Target, an Ig-like domain-containing protein from Papilionoidea: MRLNKPQIRIVTSAITGHGTFNKHLFTIGVTDSPLCRACMGEEETAAHVLLKCPEVATYRAKHLGTPGSLSEVACNIKGLLSFFGEISWLE
Starting binder, a nanobody, with residues counted straight along the chain: QVQLVESGGGLVQAGGSLRLSCAASGSTISIYNVGWYRQAPGKQRDFLAVIYSSGSIRYADSVKGRFTISRDNAKNTAYLQMNSLKVEDTAVYYCAAAALRGSYGPYWGQGTQVTVSS

Predicted structure:
Amino acid sequence: MRLNKPQIRIVTSAITGHGTFNKHLFTIGVTDSPLCRACMGEEETAAHVLLKCPEVATYRAKHLGTPGSLSEVACNIKGLLSFFGEISWLE
Amino acid sequence: QVQLVESGGGLVQAGGSLRLSCAASGSTISIYNVGWYRQAPGKQRDFLAVIYSSGSIRYADSVKGRFTISRDNAKNTAYLQMNSLKVEDTAVYYCAAAALRGSYGPYWGQGTQVTVSS
């Protein structure tokens, strides 16, 4: 599977639980808010987006099923890319 | 990019009401999820309410029943109606907007001060 830079970045972020999610970016001083861009009410972490956030739940179910952990998501790179592609986070 | 300007803050007695406005420019507010937040001195910024682009609404438990979020797409403006105000509601109030698709936002307004006196 060949990935471009945005795809590598989001896949690495999902696998490590860090990266381009707003909670991490806030912690290192890159952004001024940890807020989830989807639900607007919780911190945006890999676990929140990929496992819990209700505002992406339909897209998660379509592309990832019902993962119980980030480890399960890491085993499905194609589903992960489909998910972030549909919500336009790869750009 | 969307720009947001809050207005409608001020001094009000406990038990009173205020309506805050979040005027959007540079983009149409209808494509965004819009939230209201507040921050008292020395505290973290608290979530109050969100209206999603779909029209769905969610409130924090602390303000449910007293605050009402709404949106007027023709005026490109979101609102927070605050009733039964308490001294504890004293804070700077912020609106924020984010769109799910295209990784837009969140974009923040500058804030408007609300002071509730007893």
């Amino acid at each position: 599977m060949r990935l471009n830079k945005p795809q590598i970045r989001i896949v690495t972020s999902a696998i490590t639980g860090h990266g381009t999610f707003n909670k991490h970016l806030f912690t290192i001083g890159v952004t001024d808010s940890p807020l989830c861009r989807a639900c607007m009410g919780e911190e945006e972490t890999a676990a929140h987006v990929l496992l819990k956030c209700p505002e992406v739940a339909t897209y998660r179910a379509k592309h990832l099923g019902t993962p119980g952990s980030l480890s399960e998501v890491a085993c499905n790179i194609k589903g992960l890319l489909s998910f972030f592609g549909e919500i336009s986070w790869l750009e | 990019q969307v720009q947001l300007v809050e207005s409608g803050g001020g001094l009000v007695q406990a038990g009173g009401s205020l309506r805050l406005s979040c005027a959007a420019s540079g983009s149409t507010i209808s494509i965004y999820n819009v939230g209201w937040y507040r921050q008292a001195p020395g505290k973290q910024r608290d979530f109050l309410a969100v209206i999603y682009s779909s029209g769905s609404i969610r409130y924090a438990d602390s303000v449910k029943g007293r605050f009402t979020i709404s949106r007027d797409n023709a005026k490109n403006t979101a609102y927070l109606q605050m009733n039964s105000l308490k001294v504890e509601d004293t804070a700077v109030y912020y609106c924020a907007a984010a769109a799910l698709r295209g990784s837009y936002g969140p974009y923040w307004g500058q804030g408007t001060q609300v002071t509730v006196s007893s």
The structures and binding effects described here, however plausible, are computed, not measured.

Q: The first variant carries one mutation, Y104S, in CDR3, the third of the nanobody's three binding loops. In the template, meaning the best design so far and here the starting one, the binder's Tyr104 has no steady contact with the target. Does Y104S reduce the binder's predicted affinity for the target?

A: No, it leaves it about as it is, so the template stays unchanged. The new Ser104 has no steady contact with the target either. A side chain that touches nothing probably has little to lose when it is swapped, even for one as different in size as serine.

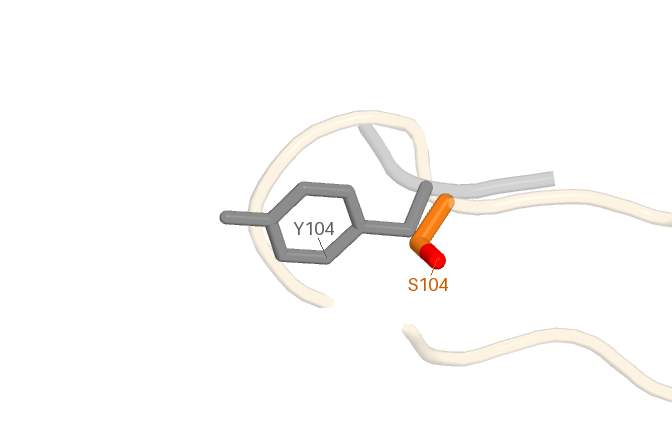
Close-up of Y104S, with the old side chain in gray and the new one in orange; target residues would be blue, but none is close enough to be drawn. Here and below, any dashes link polar atoms that lie close in one sampled model; a bond that most other predictions lack is treated as absent in the text.

Q: Next come two neighbouring CDR3 mutations, A99M and L100Y. The binder's Ala99 has no steady contact. Leu100 does much more: it packs against the target's Ala38, Val56, Tyr59 and Ile87, and its backbone hydrogen-bonds to the target's Trp89. Judge the A99M, L100Y variant: does predicted binding to the target drop?

A: Yes, it drops, and the template is kept. The model does not place either new side chain with confidence, so there are no new contacts to read. Both residues are larger than the ones they replace, and the loop may not accommodate them together here. Which of the two is at fault cannot be told.

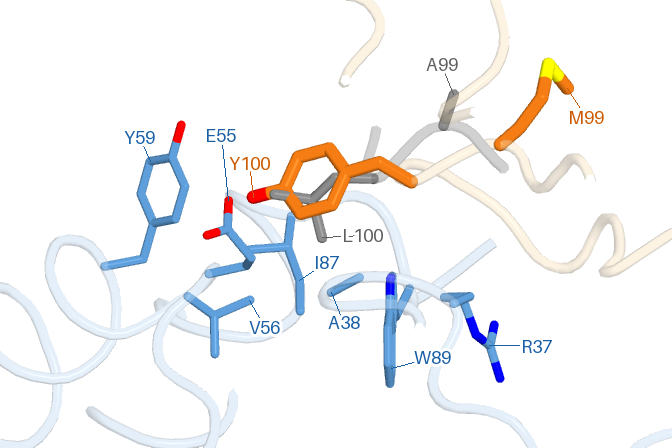
Close-up of L100Y and A99M, with the target's Arg37, Ala38, Glu55, Val56, Tyr59, Ile87 and Trp89.

Q: The mutation A98G trims a CDR3 side chain down to nothing. The binder's Ala98 packs against the target's Arg37 and Met40. Does the A98G variant show enhanced predicted affinity over the template?

A: Yes, enhanced, and A98G is carried forward into the new template. Gly98 itself keeps only a faint touch on Arg37 and Met40. The gains lie further along the loop: the backbone of the binder's Ala99 now bonds to the backbone of Arg37, and the backbone of Gly102 bonds to Ile87 and Trp89. Leu100 gives up its packing on Ala38. Losing a side chain here probably lets the loop settle into more backbone hydrogen bonds.

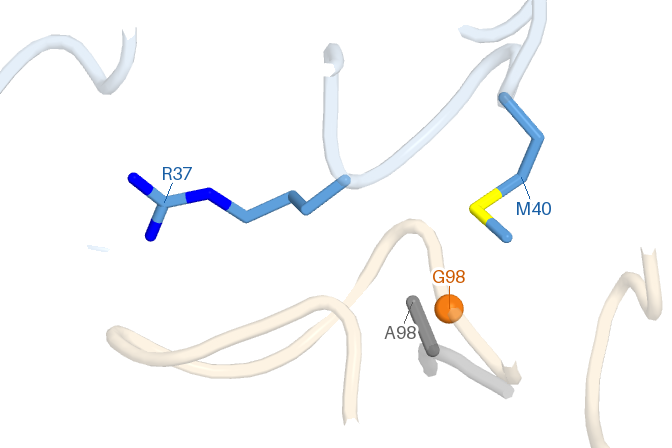
Close-up of A98G, with the target's Arg37 and Met40.

Q: Two mutations follow in different loops: V50P in CDR2 and L100D in CDR3. The binder's Val50 packs on the target's Met40. Leu100 packs on Val56, Tyr59 and Ile87, with its backbone bonded to Trp89. With V50P and L100D, is predicted binding to the target tightened or loosened?

A: Loosened, and by a wide margin, so the template stands. Pro50 has no steady contact. Asp100 packs on Tyr59 and hydrogen-bonds to it, but the contacts with Val56, Ile87 and Trp89 are gone. Elsewhere, the binder's Arg101 loses its hydrogen bond to Tyr59 and Pro106 its packing on Leu35. A charged side chain is likely a poor substitute for leucine beside nonpolar Val56 and Ile87, though V50P may share the blame.

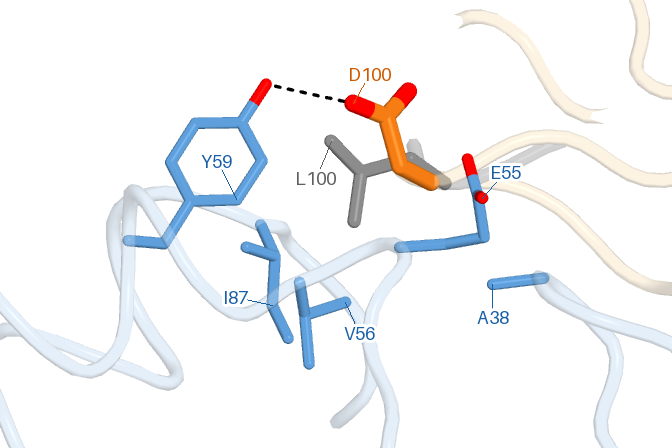
Close-up of L100D, with the target's Ala38, Glu55, Val56, Tyr59 and Ile87.

Q: Now N33R in CDR1 is paired with Y52L in CDR2. The side chain of the binder's Asn33 hydrogen-bonds to the backbone of the target's Ala38. Tyr52 does the same to the backbone of Cys39, and packs on Cys39 and Glu55. Do N33R and Y52L reduce the binder's predicted affinity for the target?

A: Yes, they reduce it greatly, and neither is kept. The model gives no trustworthy position for Arg33 or Leu52. Leucine cannot form a side-chain hydrogen bond, so the link from Tyr52 to Cys39 has no replacement, which may be part of the cost. The share due to N33R is unknown.

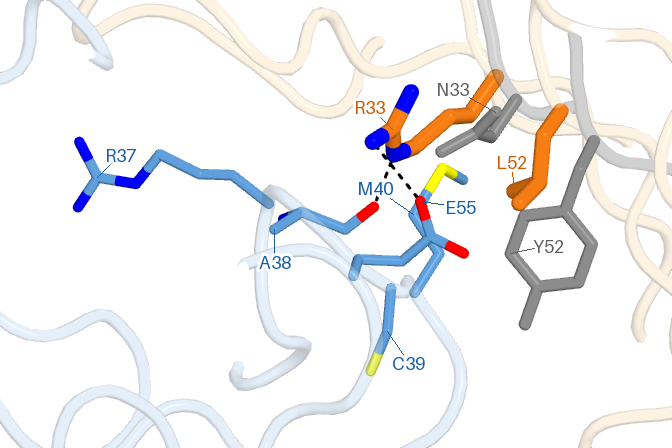
Close-up of N33R and Y52L, with the target's Arg37, Ala38, Cys39, Met40 and Glu55.

Q: G102F and P106H both fall in CDR3. The backbone of the binder's Gly102 hydrogen-bonds to the target's Arg37, Ile87 and Trp89, while Pro106 packs on Leu35, Arg37 and Met40. Judge the G102F, P106H variant: does predicted binding to the target drop?

A: Yes, it drops, and the template remains. Phe102 keeps only the backbone bond to Arg37. His106 still packs on Leu35 and Met40, and adds a hydrogen bond to the backbone of Cys36. The binder's Arg58 also gains a salt bridge with Glu42 and contacts with Gly41, but Leu100, Gly105 and Trp108 each lose a contact. The bulk of phenylalanine may be what disturbs the backbone bonds at 102, though the two mutations were not tested apart.

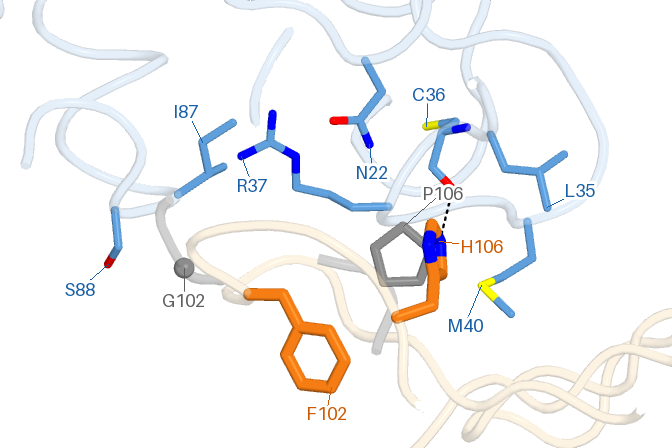
Close-up of P106H and G102F, with the target's Asn22, Leu35, Cys36, Arg37, Met40, Ile87 and Ser88.

Q: L100Y returns, this time on the template with Gly98 and alongside S103A, also in CDR3. The binder's Leu100 packs on the target's Val56, Tyr59 and Ile87 and bonds to Trp89 through its backbone. Ser103 bonds to Arg37 through its backbone. Does the L100Y, S103A variant show enhanced predicted affinity over the template?

A: Yes, enhanced, and both mutations join the template. Tyr100 packs on Tyr59 and Ile87, adds a hydrogen bond to Tyr59 and keeps the backbone bond to Trp89. Ala103 keeps its bond to Arg37, gains a backbone bond to Ser88 and packs on Trp89 and Glu91. Arg58 of the binder now forms a salt bridge with Glu42, while Arg101 loses its hydrogen bond to Tyr59. Tyrosine can both pack and hydrogen-bond, which plausibly suits this mixed surface, but the gain belongs to the pair.

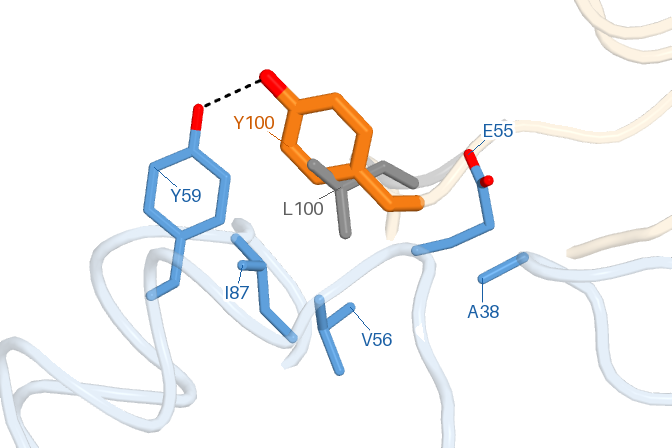
Close-up of L100Y, with the target's Ala38, Glu55, Val56, Tyr59 and Ile87.

Q: G35F in CDR1 comes with Y52V in CDR2. The binder's Gly35 only grazes the target's Met40, whereas Tyr52 hydrogen-bonds to the backbone of Cys39 and packs on Cys39 and Glu55. With G35F and Y52V, is predicted binding to the target tightened or loosened?

A: Loosened, again by a large amount, and the template is unchanged. Neither Phe35 nor Val52 is placed reliably. Valine is smaller than tyrosine and has no hydroxyl, so it could not replace the bond to Cys39, while phenylalanine is a great deal of bulk where glycine had been. Either could be responsible.

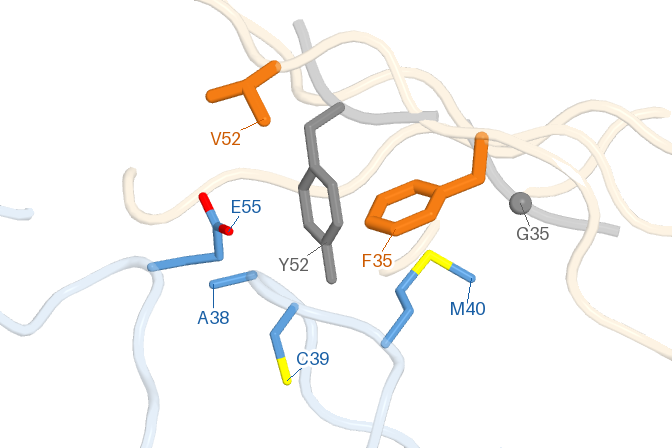
Close-up of G35F and Y52V, with the target's Ala38, Cys39, Met40 and Glu55.

Q: R101Y is a single CDR3 mutation. The side chain of the binder's Arg101 hydrogen-bonds to the backbone of the target's Glu86 and packs on Ile87. Does R101Y reduce the binder's predicted affinity for the target?

A: No, it leaves it roughly as it is, and Arg101 stays in the template. Tyr101 packs on Ile87 and Ser88, with no hydrogen bond to Glu86. The broad aromatic ring may make up in packing for what is lost in polar contact.

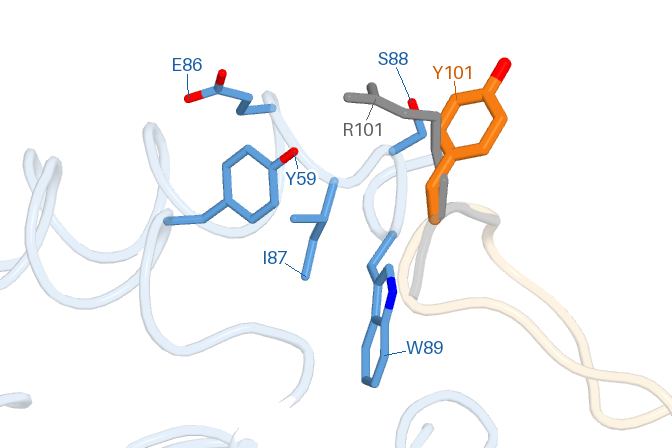
Close-up of R101Y, with the target's Tyr59, Glu86, Ile87, Ser88 and Trp89.

Q: Y52R and R58Y are both in CDR2. The binder's Tyr52 makes the contacts with Cys39 and Glu55 already described. Arg58 hydrogen-bonds to the backbone of the target's Gly41 and forms a salt bridge with Glu42. Judge the Y52R, R58Y variant: does predicted binding to the target drop?

A: Yes, it drops steeply, and the template is kept. Arg52 does find a salt bridge with Glu55, and Tyr100 now packs on Glu55 too. But Tyr58 has no steady contact, and the binder's Phe47, Val50 and Gly102 lose theirs with Gly41, Met40 and Arg37. One salt bridge is gained as another is lost, so charge alone seems not to make up for the missing contacts.

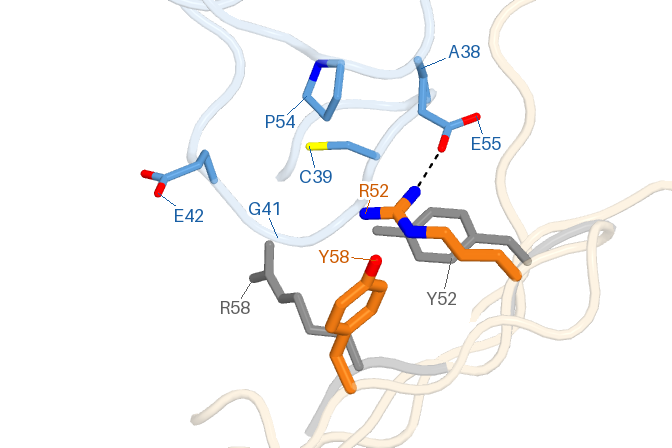
Close-up of Y52R and R58Y, with the target's Ala38, Cys39, Gly41, Glu42, Pro54 and Glu55.

Q: G98L and Y104F sit in CDR3. In the template, the binder's Gly98 lightly touches the target's Arg37 and Met40, and Tyr104 lightly touches Arg37 and Glu91. Does the G98L, Y104F variant show enhanced predicted affinity over the template?

A: No, strongly diminished, so neither mutation is taken up. The modelled positions of Leu98 and Phe104 are too uncertain to interpret. Leucine puts back even more bulk than the alanine removed earlier, which is the likelier problem, but Y104F cannot be ruled out.

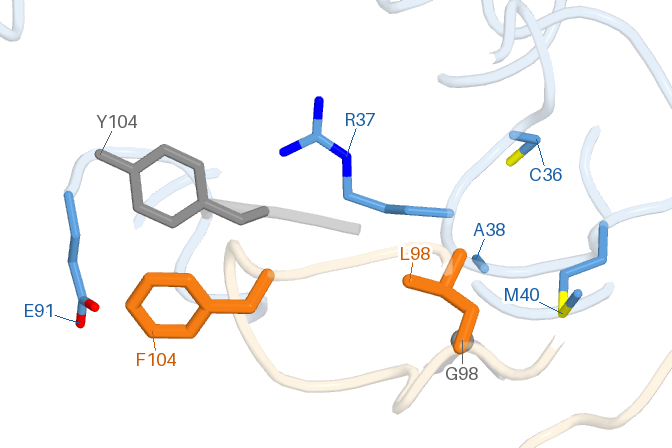
Close-up of G98L and Y104F, with the target's Cys36, Arg37, Ala38, Met40 and Glu91.

Q: Y52D in CDR2 is combined with G98T in CDR3. The binder's Tyr52 holds the backbone of Cys39 and packs on Cys39 and Glu55, while Gly98 grazes Arg37 and Met40. With Y52D and G98T, is predicted binding to the target tightened or loosened?

A: Loosened, and heavily; the template stands. Neither new side chain has a dependable position. Aspartate would bring a negative charge to the neighbourhood of the target's Glu55, also negative, which probably hurts. Threonine adds bulk at 98, and the two effects cannot be separated.

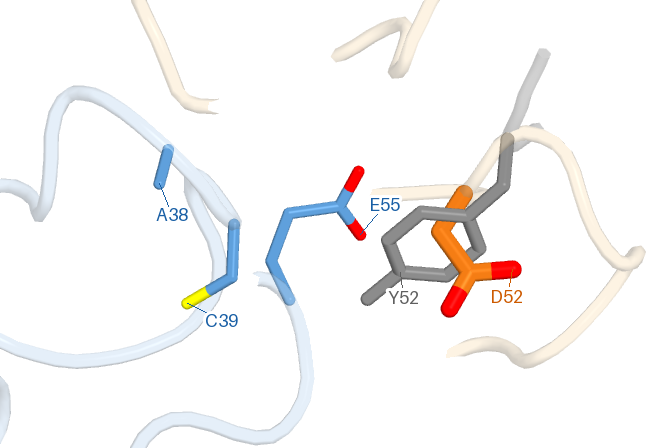
Close-up of Y52D, with the target's Ala38, Cys39 and Glu55.

Q: G35K changes CDR1 alone. The binder's Gly35 has only a slight contact with the target's Met40. Does G35K reduce the binder's predicted affinity for the target?

A: Yes, it reduces it greatly, and glycine stays in the template. Lys35 cannot be located with confidence. With no second mutation to share the blame, this result points to position 35 itself: a long, charged side chain seems not to be tolerated where glycine sits, close to Met40.

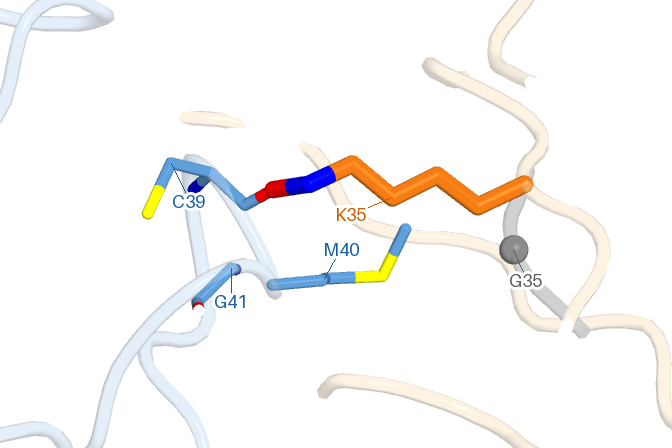
Close-up of G35K, with the target's Cys39, Met40 and Gly41.

Q: R101I revisits CDR3 with another single mutation. The binder's Arg101 hydrogen-bonds to the backbone of Glu86 and packs on Ile87. Judge the R101I variant: does predicted binding to the target drop?

A: Yes, it drops, and Arg101 is kept. Ile101 makes only faint contact with the target's Ile87 and Ser88. Isoleucine offers neither arginine's hydrogen bond nor the wide ring of tyrosine, which probably explains why it fares worse than either.

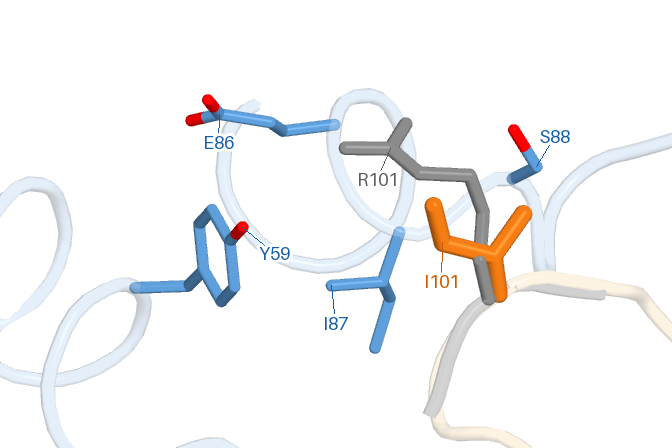
Close-up of R101I, with the target's Tyr59, Glu86, Ile87 and Ser88.

Q: G35Q in CDR1 is paired with Y52F in CDR2. The binder's Gly35 brushes Met40. Tyr52 hydrogen-bonds to the backbone of Cys39 and packs on Cys39 and Glu55; phenylalanine keeps the ring but drops the hydroxyl. Does the G35Q, Y52F variant show enhanced predicted affinity over the template?

A: No, far diminished, and the template does not change. The model offers no firm placement for Gln35 or Phe52. The absent hydroxyl may matter, but glutamine also adds bulk at 35, where lysine alone was costly, so Y52F cannot be judged by itself.

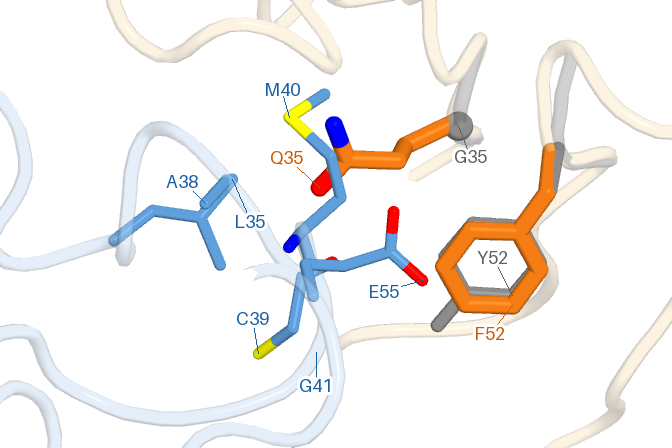
Close-up of Y52F and G35Q, the variant laid onto the earlier design's pose, with the target's Leu35, Ala38, Cys39, Met40, Gly41 and Glu55.

Q: A99M and Y104S, both in CDR3, have each appeared before, but not together. The backbone of the binder's Ala99 bonds to the backbone of the target's Arg37, and Tyr104 lightly touches Arg37 and Glu91. With A99M and Y104S, is predicted binding to the target tightened or loosened?

A: Tightened, by the look of it, and both mutations enter the template. Met99 keeps the backbone bond to Arg37, and Ser104 retains a slight touch on Arg37 alone. These contacts hardly differ from the old ones and do not explain the gain. Nor can it be assigned to one mutation, although Y104S made little difference by itself in the starting design.

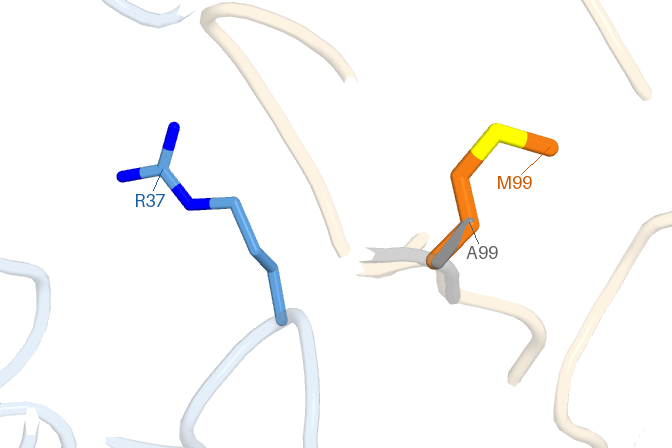
Close-up of A99M, with the target's Arg37.

Q: Y52W in CDR2 is joined by G105S in CDR3. The binder's Tyr52 has its usual contacts with Cys39 and Glu55, and the backbone of Gly105 hydrogen-bonds to the target's Asn22. Do Y52W and G105S reduce the binder's predicted affinity for the target?

A: Yes, they reduce it greatly, and the template is retained. Trp52 keeps the hydrogen bond to Cys39 and the packing on Cys39 and Glu55. Ser105 bonds to the target's Thr31 and Asp32 instead of Asn22. Tyr100 and Ser104 each gain a contact, but Asn33 loses its bond to Glu55, Val50 its packing on Met40 and Met99 its backbone bond to Arg37. Added size at both positions may shift the fit, though the contacts do not fully account for so large a fall.

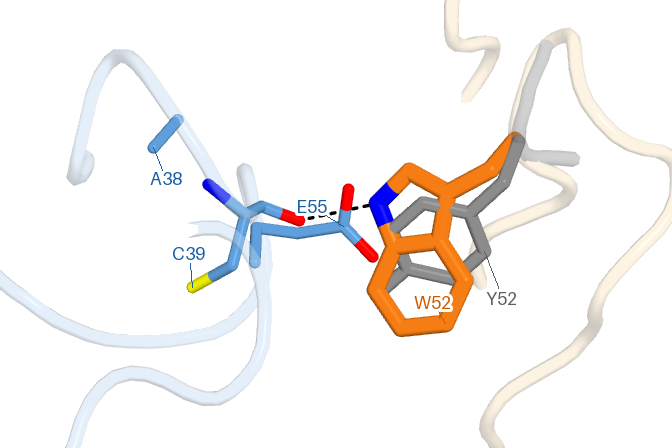
Close-up of Y52W, with the target's Ala38, Cys39 and Glu55.

Q: Which design is the overall best?

A: It is the template left standing, which differs from the starting binder by A98G, A99M, L100Y, S103A and Y104S. Its predicted binding is far stronger than the start's, and its interface is modelled with confidence.
Final binder: QVQLVESGGGLVQAGGSLRLSCAASGSTISIYNVGWYRQAPGKQRDFLAVIYSSGSIRYADSVKGRFTISRDNAKNTAYLQMNSLKVEDTAVYYCAAGMYRGASGPYWGQGTQVTVSS

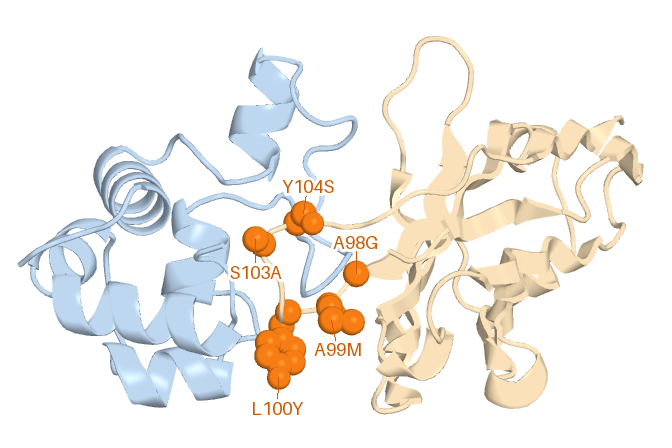
The whole final complex, target in pale blue and binder in pale orange, with the side chains that differ from the start as orange spheres.

Q: What, then, does this target want from a binder?

A: The predictions favor a CDR3 that lies close and bonds through its backbone. Glycine is the best residue tried at 98; larger ones did worse, though leucine and threonine were tested only in company. The backbones of residues 99, 102, 103 and 105 reach the target's Arg37, Ile87, Ser88, Trp89 and Asn22, so bulk at 102 or 105 is a risk, if not an isolated one.

Position 100 wants a side chain that packs on Tyr59 and Ile87, and tyrosine, which also hydrogen-bonds to Tyr59, did well once Gly98 was in place; aspartate looks unwise. Position 101 accepts arginine or tyrosine, but not isoleucine as readily.

In CDR2, keep Tyr52 against Cys39 and Glu55: every variant that replaced it fell far, though always with a second mutation. Arg58 suits the acidic Glu42. In CDR1, Asn33 bonds to Ala38 and Glu55 and is best left alone, and position 35 should stay glycine, as lysine alone was costly. Val50, Pro106 and the framework's Tyr37, Phe47 and Trp108 supply packing around Leu35, Met40 and Gly41, and are worth preserving.